Researcher: The target is an acylphosphatase from Letharia, possibly a single domain of it: MSQQRISYTVHGTVQGVNFRSFTQSKAKSLNLTGFVANTSDDKVAGEAQGSEDSIKSFLKELNNGPGAAHVVKVEKEEIKTKEGEKSFGTQ
The starting antibody Fv is: VH: QVQLQQSGSELVRPGASVKLSCKASGYTFTGHHMHWVKQRPGQGLEWIGTISPGNGNTYYDEKFKNKATLTVDTSSSTAFMQLSSLTSEDSAVYFCTRSDYDEDINLLFAYWGQGTLVTVSA VL: QAVVTQESALTTSPGETVTLTCRSSTGAITTGNLVNWVQEKPDHFFTGLIGDTNSRAPGVPARFSGSLIGHKAALTITGAQTEDESVYFCALFEKRGLVFGGGTKLTVL

Modelled complex:
């Protein structure tokens, strides 16, 4: 299975609504590695790596968001893959 | 071709409820958010709320959280808005409008239904 | 509560460049406000023109452009045409939701 890596940014009312925990949980269930973080400009951003199908599903989950969030936009960009990454963390 | 077909006009009495529909076609219904917007003459546009059809999550403007209830039926690709405890201030045209999150498109209000007129009259 | 203000009306002529503006009561408009522009033609015919400040929707003519100018968002029509006579709304993501401006009636004479 080929691996793909993306950077992503989630815009909206997305901080203080358990978005990072939601993201980490979804990423783990899809066997993705990478990270999620809050940004200083009130967004949620990170990187995710795995199969193309898992990344598509992950982006759909981010677009849905956890119950208290209002997701207005999800950006993504394909980036170079990393070797040896084993987990999906928070930063 | 994306199409949003809204239900017909409603003439209702104060205190009643009404449920408006918005049938979507030409795209994967669960892939894009649906917004509802109110337009009264001379009042411009007011965003009511947003529903994510993929999981049913809703987010409302504070003014409308006790007035509007947004739902979807994914099997029929139809979004609904119920308006409760109607008053004359609820007389307006109501629109459904779809965002566009496809890879190269960053629009909040890309495609619009034709509008449904609600008239609240004693 | 944010108030989003637009010129109530503007008049231009075919071939001229006209700029419509959108300002927020809460401060300078930034890319984080995800500015959208929507065109309303007679009988409630709405179409999305611009999203994310400056991204044209598919099929929108190149004469329409979006930008940020001096704390405001702007929609510029370079070489206005008679069919551009419409009401134009901006919409912003503000802290807790989406807010429309009051709309600008553009007349092309």
């Amino acid at each position: 299975m080929s691996q793909q890596r993306i950077s992503y940014t989630v815009h909206g009312t997305v901080q203080g609504v358990n978005f990072r925990s939601f993201t980490q949980s979804k990423a783990k269930s899809l066997n993705l590695t990478g990270f999620v973080a809050n940004t200083s400009d009130d967004k949620v951003a990170g990187e995710a790596q795995g199969s193309e199908d898992s990344i598509k599903s992950f982006l759909k989950e981010l677009n849905n968001g956890p119950g208290a969030a209002h997701v207005v936009k999800v950006e993504k960009e394909e980036i170079k893959t990393k070797e040896g990454e084993k987990s999906f963390g928070t930063q | 071709q994306v199409q949003l077909q809204q239900s017909g006009s409603e003439l209702v009495r104060p205190g009643a409820s009404v449920k408006l529909s918005c049938k979507a076609s030409g795209y994967t219904f669960t892939g894009h958010h649906m917004h509802w917007v109110k337009q009264r003459p001379g009042q411009g546009l007011e965003w009511i709320g947003t529903i994510s059809p993929g999981n049913g999550n809703t987010y409302y403007d504070e003014k409308f959280k006790n007035k509007a209830t947004l739902t979807v039926d994914t099997s029929s690709s139809t979004a609904f808005m119920q308006l409760s405890s109607l008053t004359s201030e609820d007389s307006a045209v109501y629109f459904c409008t779809r965002s566009d999150y496809d890879e190269d498109i960053n629009l909040l209000f890309a495609y619009w239904g034709q509008g449904t007129l609600v008239t609240v009259s004693a | 509560q944010a108030v989003v203000t637009q010129e109530s009306a503007l008049t231009t002529s075919p071939g001229e460049t006209v700029t419509l503006t959108c300002r927020s009561s809460t401060g300078a408009i930034t890319t984080g406000n995800l500015v959208n522009w929507v065109q309303e033609k007679p009988d409630h015919f709405f179409t999305g023109l611009i999203g994310d400040t400056n991204s044209r929707a598919p099929g929108v003519p190149a004469r329409f452009s979006g930008s940020l100018i001096g704390h405001k968002a702007a929609l510029t029509i370079t070489g206005a045409q008679t069919e551009d006579e419409s009401v134009y709304f901006c919409a912003l993501f503000e802290k807790r939701g989406l807010v429309f401006g009051g709309g600008t009636k553009l007349t092309v004479l």
How does it sit?

Modeller: These structures are models, and every effect on binding is a computed estimate, untested by experiment. H: and L: mark heavy- and light-chain residues, numbered sequentially along each chain; target residues have no prefix.

The Fv covers a helix, a loop and the adjoining strands. H:H33 hydrogen-bonds to the backbone of N63 and V71, H:N57 to that of G65, H:Y101 to that of V72, and L:K95 to T13. H:W47, H:Y59 and L:L98 surround H70, while H:L108, L:L34 and L:F93 lie against V72. L:D52 forms a salt bridge with K73, and H:E103 with K76. This is our first working design.

Researcher: True or false: H:G31N+H:T58I+H:L108D would outperform it in predicted binding.

Modeller: False, it would fall far short, with no reliable pose. H:G31 in CDR-H1 and H:T58 in CDR-H2 only graze N63 and G67, but H:L108 in CDR-H3 rests on V72. Putting a charge against that hydrophobic side chain may be costly, though the step cannot separate the substitutions.

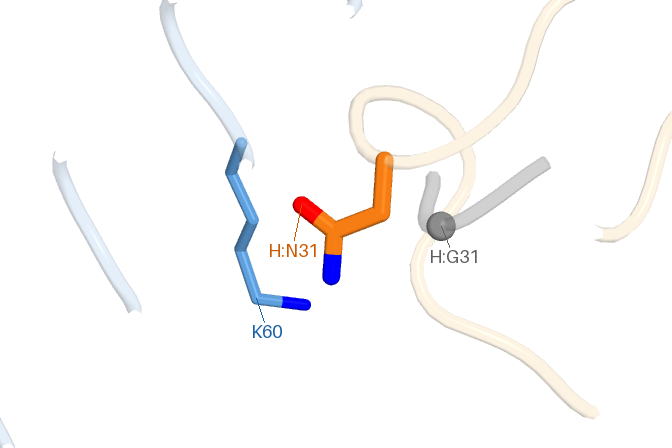
H:G31N is shown near target K60, with the old side chain gray, the new one orange and target residues blue. Dashes in these pictures mark polar contacts in a single prediction; the description keeps to bonds found in a majority of the models.

Researcher: Is H:N57F+H:N106D+L:F93E predicted to bind less or more avidly than the working design?

Modeller: Far less avidly, and the model cannot place it with confidence. Phenylalanine cannot reproduce the hydrogen bond from H:N57 to G65. Carboxylates also replace H:N106, beside K73, and the CDR-L3 ring covering G12 and V72. Any of these could contribute.

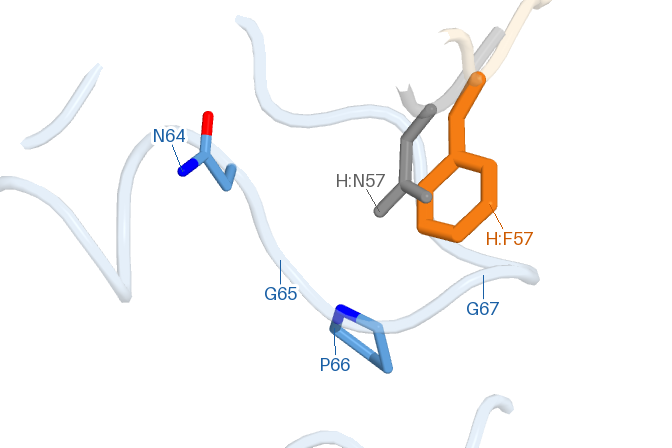
H:N57F is shown with the target's N64, G65, P66 and G67.

Researcher: Is predicted binding lost with H:N106Y+H:L107I?

Modeller: No, it's gained, and both substitutions carry forward. Where asparagine meets only K73, H:Y106 lies along K73 and V74 and hydrogen-bonds to the V74 backbone. H:Y59 picks up T13, while H:Y101 eases off V72. Residue H:107 makes no lasting contact in either form, so the tyrosine's reach is the likelier explanation.

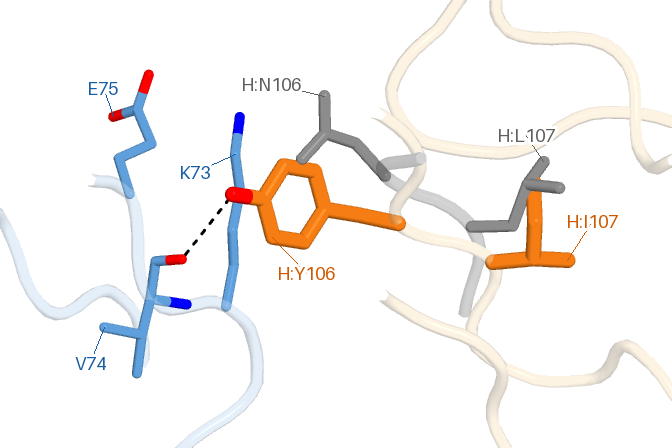
H:N106Y+H:L107I is shown with target residues K73, V74 and E75.

Researcher: Would you expect H:G31S+H:N57S+H:Y106S to destabilise the complex?

Modeller: Yes, it is likely destabilised severely, and no dependable pose emerges. H:G31 is out of contact, but H:N57 now bonds to the backbone of G65 and P66 and leans on G67. Serine may be too short both for that job and for covering K73 and V74 from H:106.

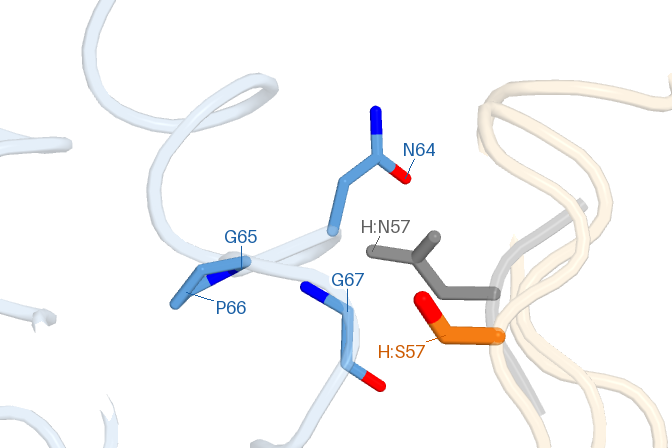
H:N57S appears beside the target stretch from N64 to G67.

Researcher: How does H:E103R+L:F93W+L:G97D affect the computed thermodynamic favourability of binding?

Modeller: It goes down. H:R103 loses the glutamate's faint contact with K76, L:W93 still covers G12 and V72, and L:D97 stays clear of the target. H:T50 gains contact with H70, but L:L98 leaves it and L:K95 loses its backbone bond to T13. That suggests CDR-L3 sits less well.

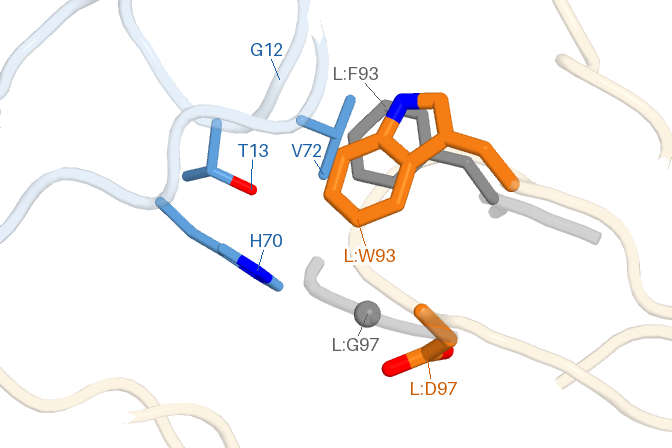
L:F93W+L:G97D is shown with target residues G12, T13, H70 and V72.

Researcher: Should H:Y106F+L:F93Y be considered a gain-of-binding variant?

Modeller: No, it is predicted to lose binding. L:Y93 keeps its packing and adds hydrogen bonds to the G12 and T13 backbone. H:F106 extends to E75 but gives up the V74 bond, and L:L98 again leaves H70. New hydrogen bonds need not outweigh what shifts around them.

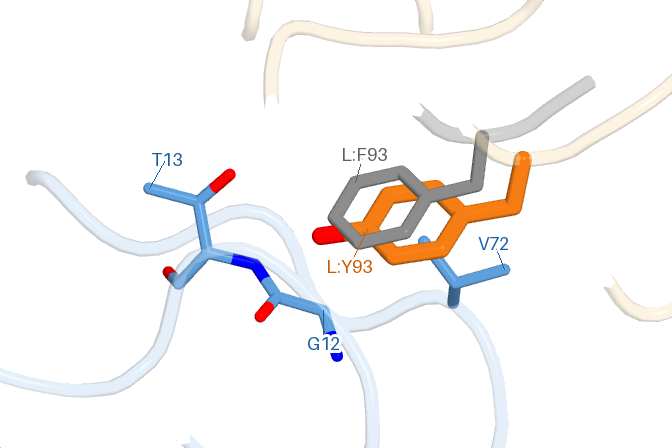
L:F93Y is drawn beside the target's G12, T13 and V72.

Researcher: True or false: H:S52N+H:N57D+H:Y101F+H:Y106G would outperform the working design.

Modeller: False, it is predicted to do far worse, with its placement uncertain. H:S52 and H:Y101 only brush the helix around N63. The more obvious liabilities are aspartate at H:57, which cannot donate side-chain hydrogen bonds to backbone carbonyls, and glycine at H:106, which removes the ring covering K73 and V74.

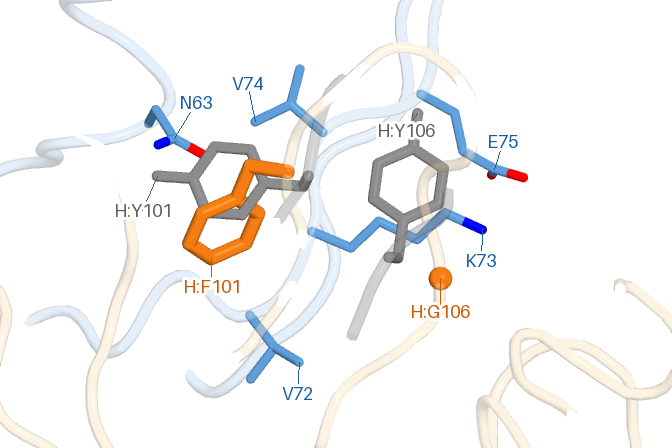
H:Y101F+H:Y106G is shown with target N63 and V72 through E75.

Researcher: Does H:S52F+H:Y101F bind less or more avidly in the model?

Modeller: Much less avidly, with no trustworthy pose. Both original residues touch the target only lightly, so their contacts do not explain this. A ring at H:52 might crowd N63 and N64, or the H:Y101 hydroxyl might matter more than it appears.

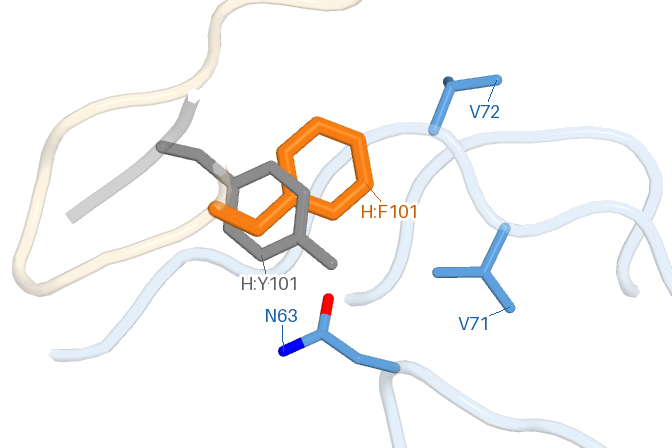
H:Y101F is shown near the target's N63, V71 and V72.

Researcher: Is binding lost with H:T50D+H:S52T+H:N57L?

Modeller: Yes, predicted binding declines steeply, and the pose is unresolved. All three lie in CDR-H2, where H:T50 skims H70 and H:S52 skims N63 and N64. Leucine is close to asparagine in size but cannot hydrogen-bond to G65 and P66, hinting that bulk alone is insufficient at H:57.

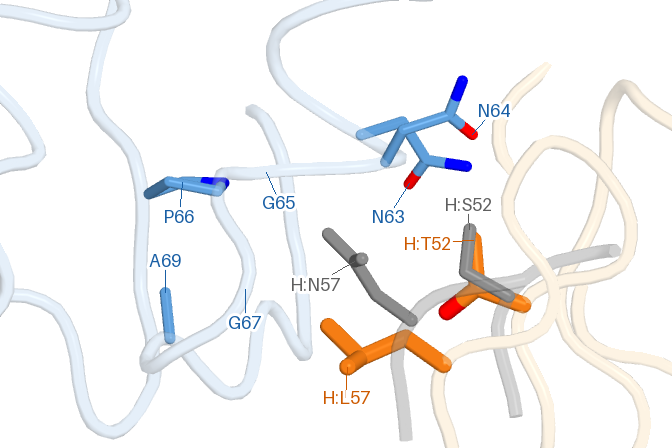
H:N57L+H:S52T is shown with target N63 through G67 and A69.

Researcher: Would you expect H:H33L+H:N57Y to destabilise the complex?

Modeller: Yes, it is likely much less stable, and the model finds no convincing arrangement. H:H33 in CDR-H1 bridges the backbone of N63 and V71, which leucine cannot do. Tyrosine at H:57 is probably too long to bond to the loop as asparagine does.

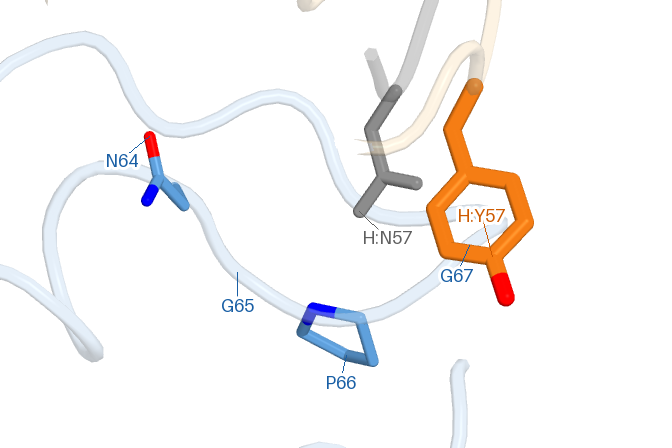
H:N57Y is drawn against target residues N64 through G67.

Researcher: How is the predicted favourability of binding affected by H:G31D+H:Y106L+L:L34F?

Modeller: It goes up, and this becomes the working design. L:F34 in CDR-L1 keeps V72 and K73 and adds H11. H:L106 trades V74 for V72, while H:Y101 takes over the V74 backbone bond and lies against K73. The H:D104 backbone also bonds to K73, though L:D52 packs less closely there. H:D31 just reaches K60. Broader coverage of the strands plausibly helps, but no single substitution can take the credit.

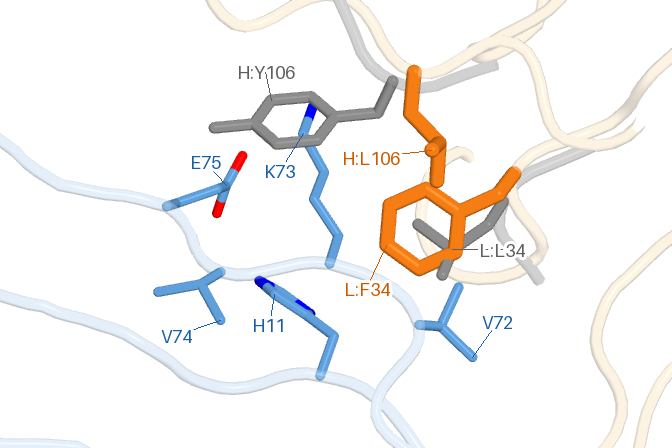
L:L34F+H:Y106L is shown with target H11 and V72 through E75.

Researcher: Should H:L106F+L:V35A count as a gain-of-binding variant?

Modeller: No, predicted binding is about the same, so the working design stays. Phenylalanine covers V72 and K73 as leucine does, and L:35 is away from the target either way. H:Y101 loses contact with K73, and H:D104 its bonds to K73 and K76, at no evident net cost.

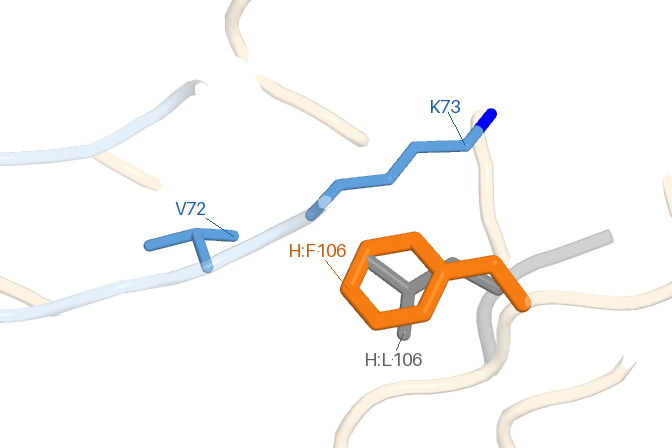
H:L106F is shown against the target's V72 and K73.

Researcher: True or false: H:D31T+H:N57K+H:L108Y+L:F93W would outperform the working design.

Modeller: False, it is expected to underperform badly, without a credible pose. The negative charge near K60 disappears, and a long, charged lysine replaces the amide holding G65 and P66. Larger rings at H:108 and L:93 could also crowd V72.

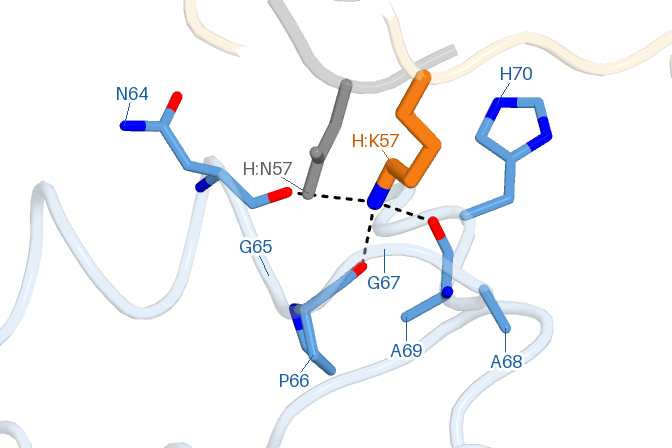
H:N57K is shown along the target from N64 to H70.

Researcher: Would H:Y101K+H:L106S+H:L108A+L:F34G bind less or more avidly?

Modeller: Far less avidly, by prediction, and its position is undetermined. The original side chains together cover H11 and V72 through V74. Shrinking three of them probably strips away that hydrophobic cover, while the fourth substitution brings a positive charge near K73.

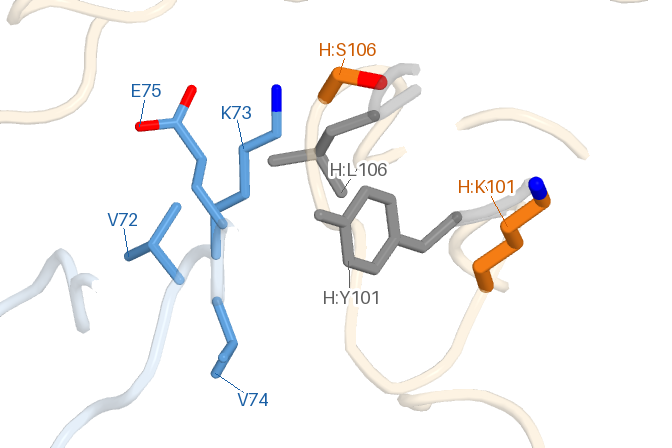
H:Y101K+H:L106S, laid onto the earlier design's pose, is shown with target V72 through E75.

Researcher: Is binding lost with H:G54Q+H:Y101E+L:K95Q?

Modeller: Yes, computed binding declines sharply. H:Q54 turns a glancing contact with N64 into packing and a hydrogen bond, and H:S52 bonds there too. However, H:E101 abandons K73 and V74 and merely grazes N63, L:Q95 loses the T13 bond, and H:N55 loses its bond to G65. The gains at N64 apparently cannot compensate.

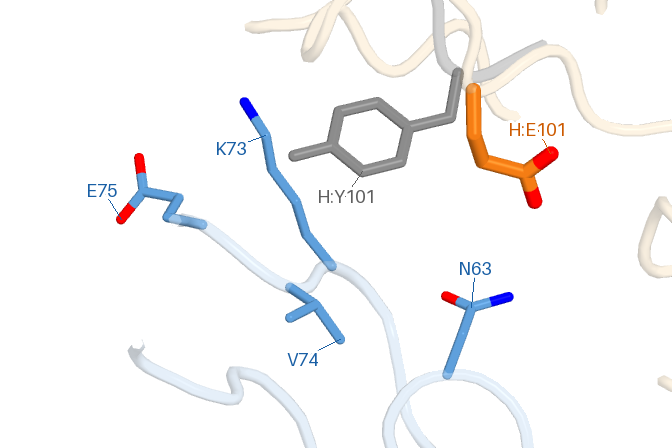
H:Y101E is shown with the target's N63, K73, V74 and E75.

Researcher: Would you expect H:D100N+H:L106F+H:I107L+L:V35A to destabilise the complex?

Modeller: No, it is likely stabilised, and all four carry forward. H:F106 keeps V72 and K73, and the other three make no steady contact. H:Y101 lets go of K73 and V74 and bonds to the V72 backbone, H:D104 releases K73, and H:D31 forms a salt bridge with K60. Since H:L106F+L:V35A alone ties, the difference points to H:D100N, H:I107L or both. They may adjust the shape of CDR-H3, though their contacts offer no explanation.

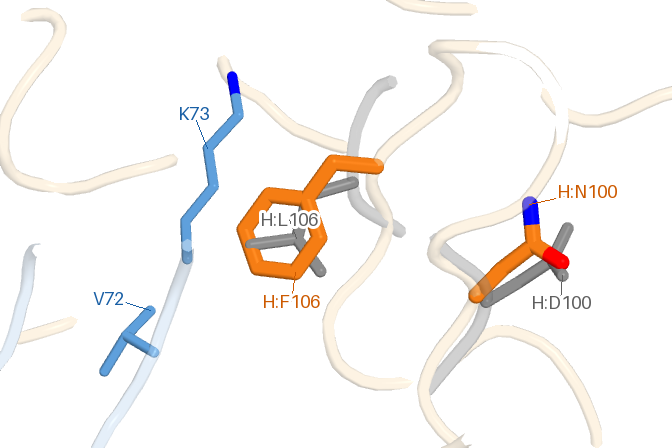
H:L106F+H:D100N is shown with target residues V72 and K73.

Researcher: How does H:D31E+L:D52L+L:L98M affect the modelled favourability of binding?

Modeller: It drops a long way. H:E31 keeps its charge but only skims K60 and N63, and leucine at L:52 in CDR-L2 cannot pair with K73. Losing both salt bridges probably outweighs L:M98 reaching V72 as well as H70.

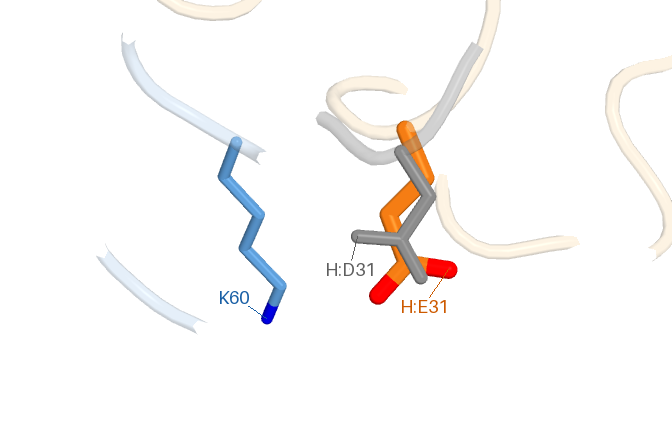
H:D31E is drawn beside the target's K60.

Researcher: Should H:N55S+H:Y101K+L:F34W+L:G97A be considered a gain-of-binding variant?

Modeller: No, the predicted loss is large. H:S55 keeps N64 but drops the G65 bond, L:W34 keeps H11 and V72 but loses K73, and L:A97 loses glycine's slight touch on H70. H:H33 also gives up a bond to N63. H:K101 bonds to the V71 backbone as well as V72, H:S52 bonds to N64, and L:R96 meets T13, apparently without making up the losses.

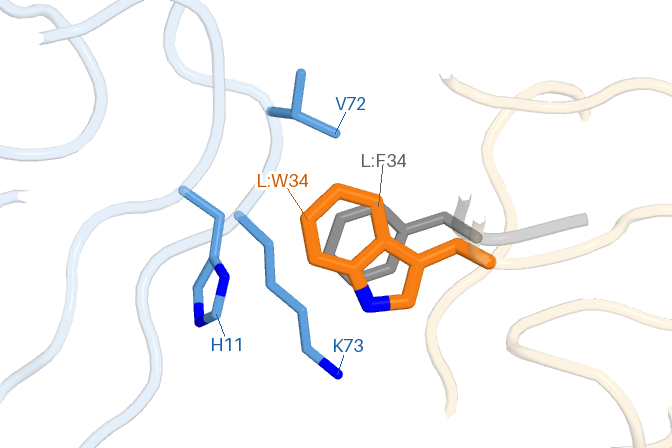
L:F34W is shown with the target's H11, V72 and K73.

Researcher: Which design comes out best overall?

Modeller: The one carrying H:G31D+H:D100N+H:N106F+L:L34F+L:V35A, with H:107 back to leucine. It has a confidently modelled interface and is predicted to bind far better than the start.
Its sequence is: VH: QVQLQQSGSELVRPGASVKLSCKASGYTFTDHHMHWVKQRPGQGLEWIGTISPGNGNTYYDEKFKNKATLTVDTSSSTAFMQLSSLTSEDSAVYFCTRSNYDEDIFLLFAYWGQGTLVTVSA VL: QAVVTQESALTTSPGETVTLTCRSSTGAITTGNFANWVQEKPDHFFTGLIGDTNSRAPGVPARFSGSLIGHKAALTITGAQTEDESVYFCALFEKRGLVFGGGTKLTVL

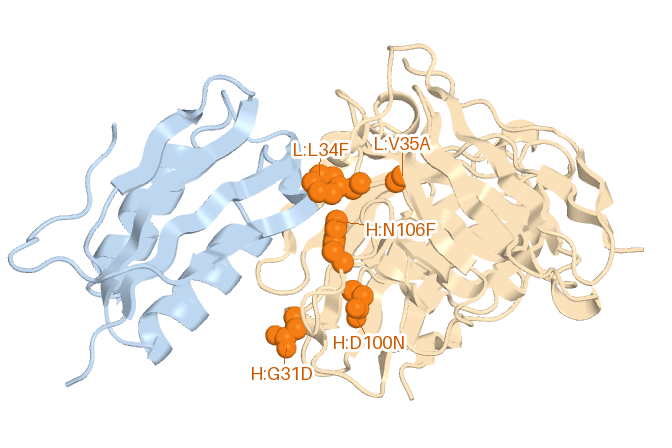
The final complex has the target in pale blue, the binder in pale orange and side chains differing from the start as orange spheres.

Researcher: What does this target want from a binder?

Modeller: The predictions favour hydrophobic cover over V72 and K73, from phenylalanine or leucine at H:106 and phenylalanine at L:34, which also reaches H11. L:F93 covers G12 and V72, and H:W47, H:Y59 and L:L98 enclose H70.

They also favour polar groups matched to the target's exposed backbone: H:H33 for N63 and V71, H:N55 and H:N57 for the G65–P66 loop, H:Y101 for the strand at V72, and the L:K95 backbone at T13. Aspartates at H:31 and L:52 pair with K60 and K73.

They disfavour replacing H:N57 or H:Y101, putting glycine, serine or aspartate at H:106, altering L:F93, and trading salt bridges for extra packing. Each warning comes from substitutions made together, so the case against any one of them remains an inference.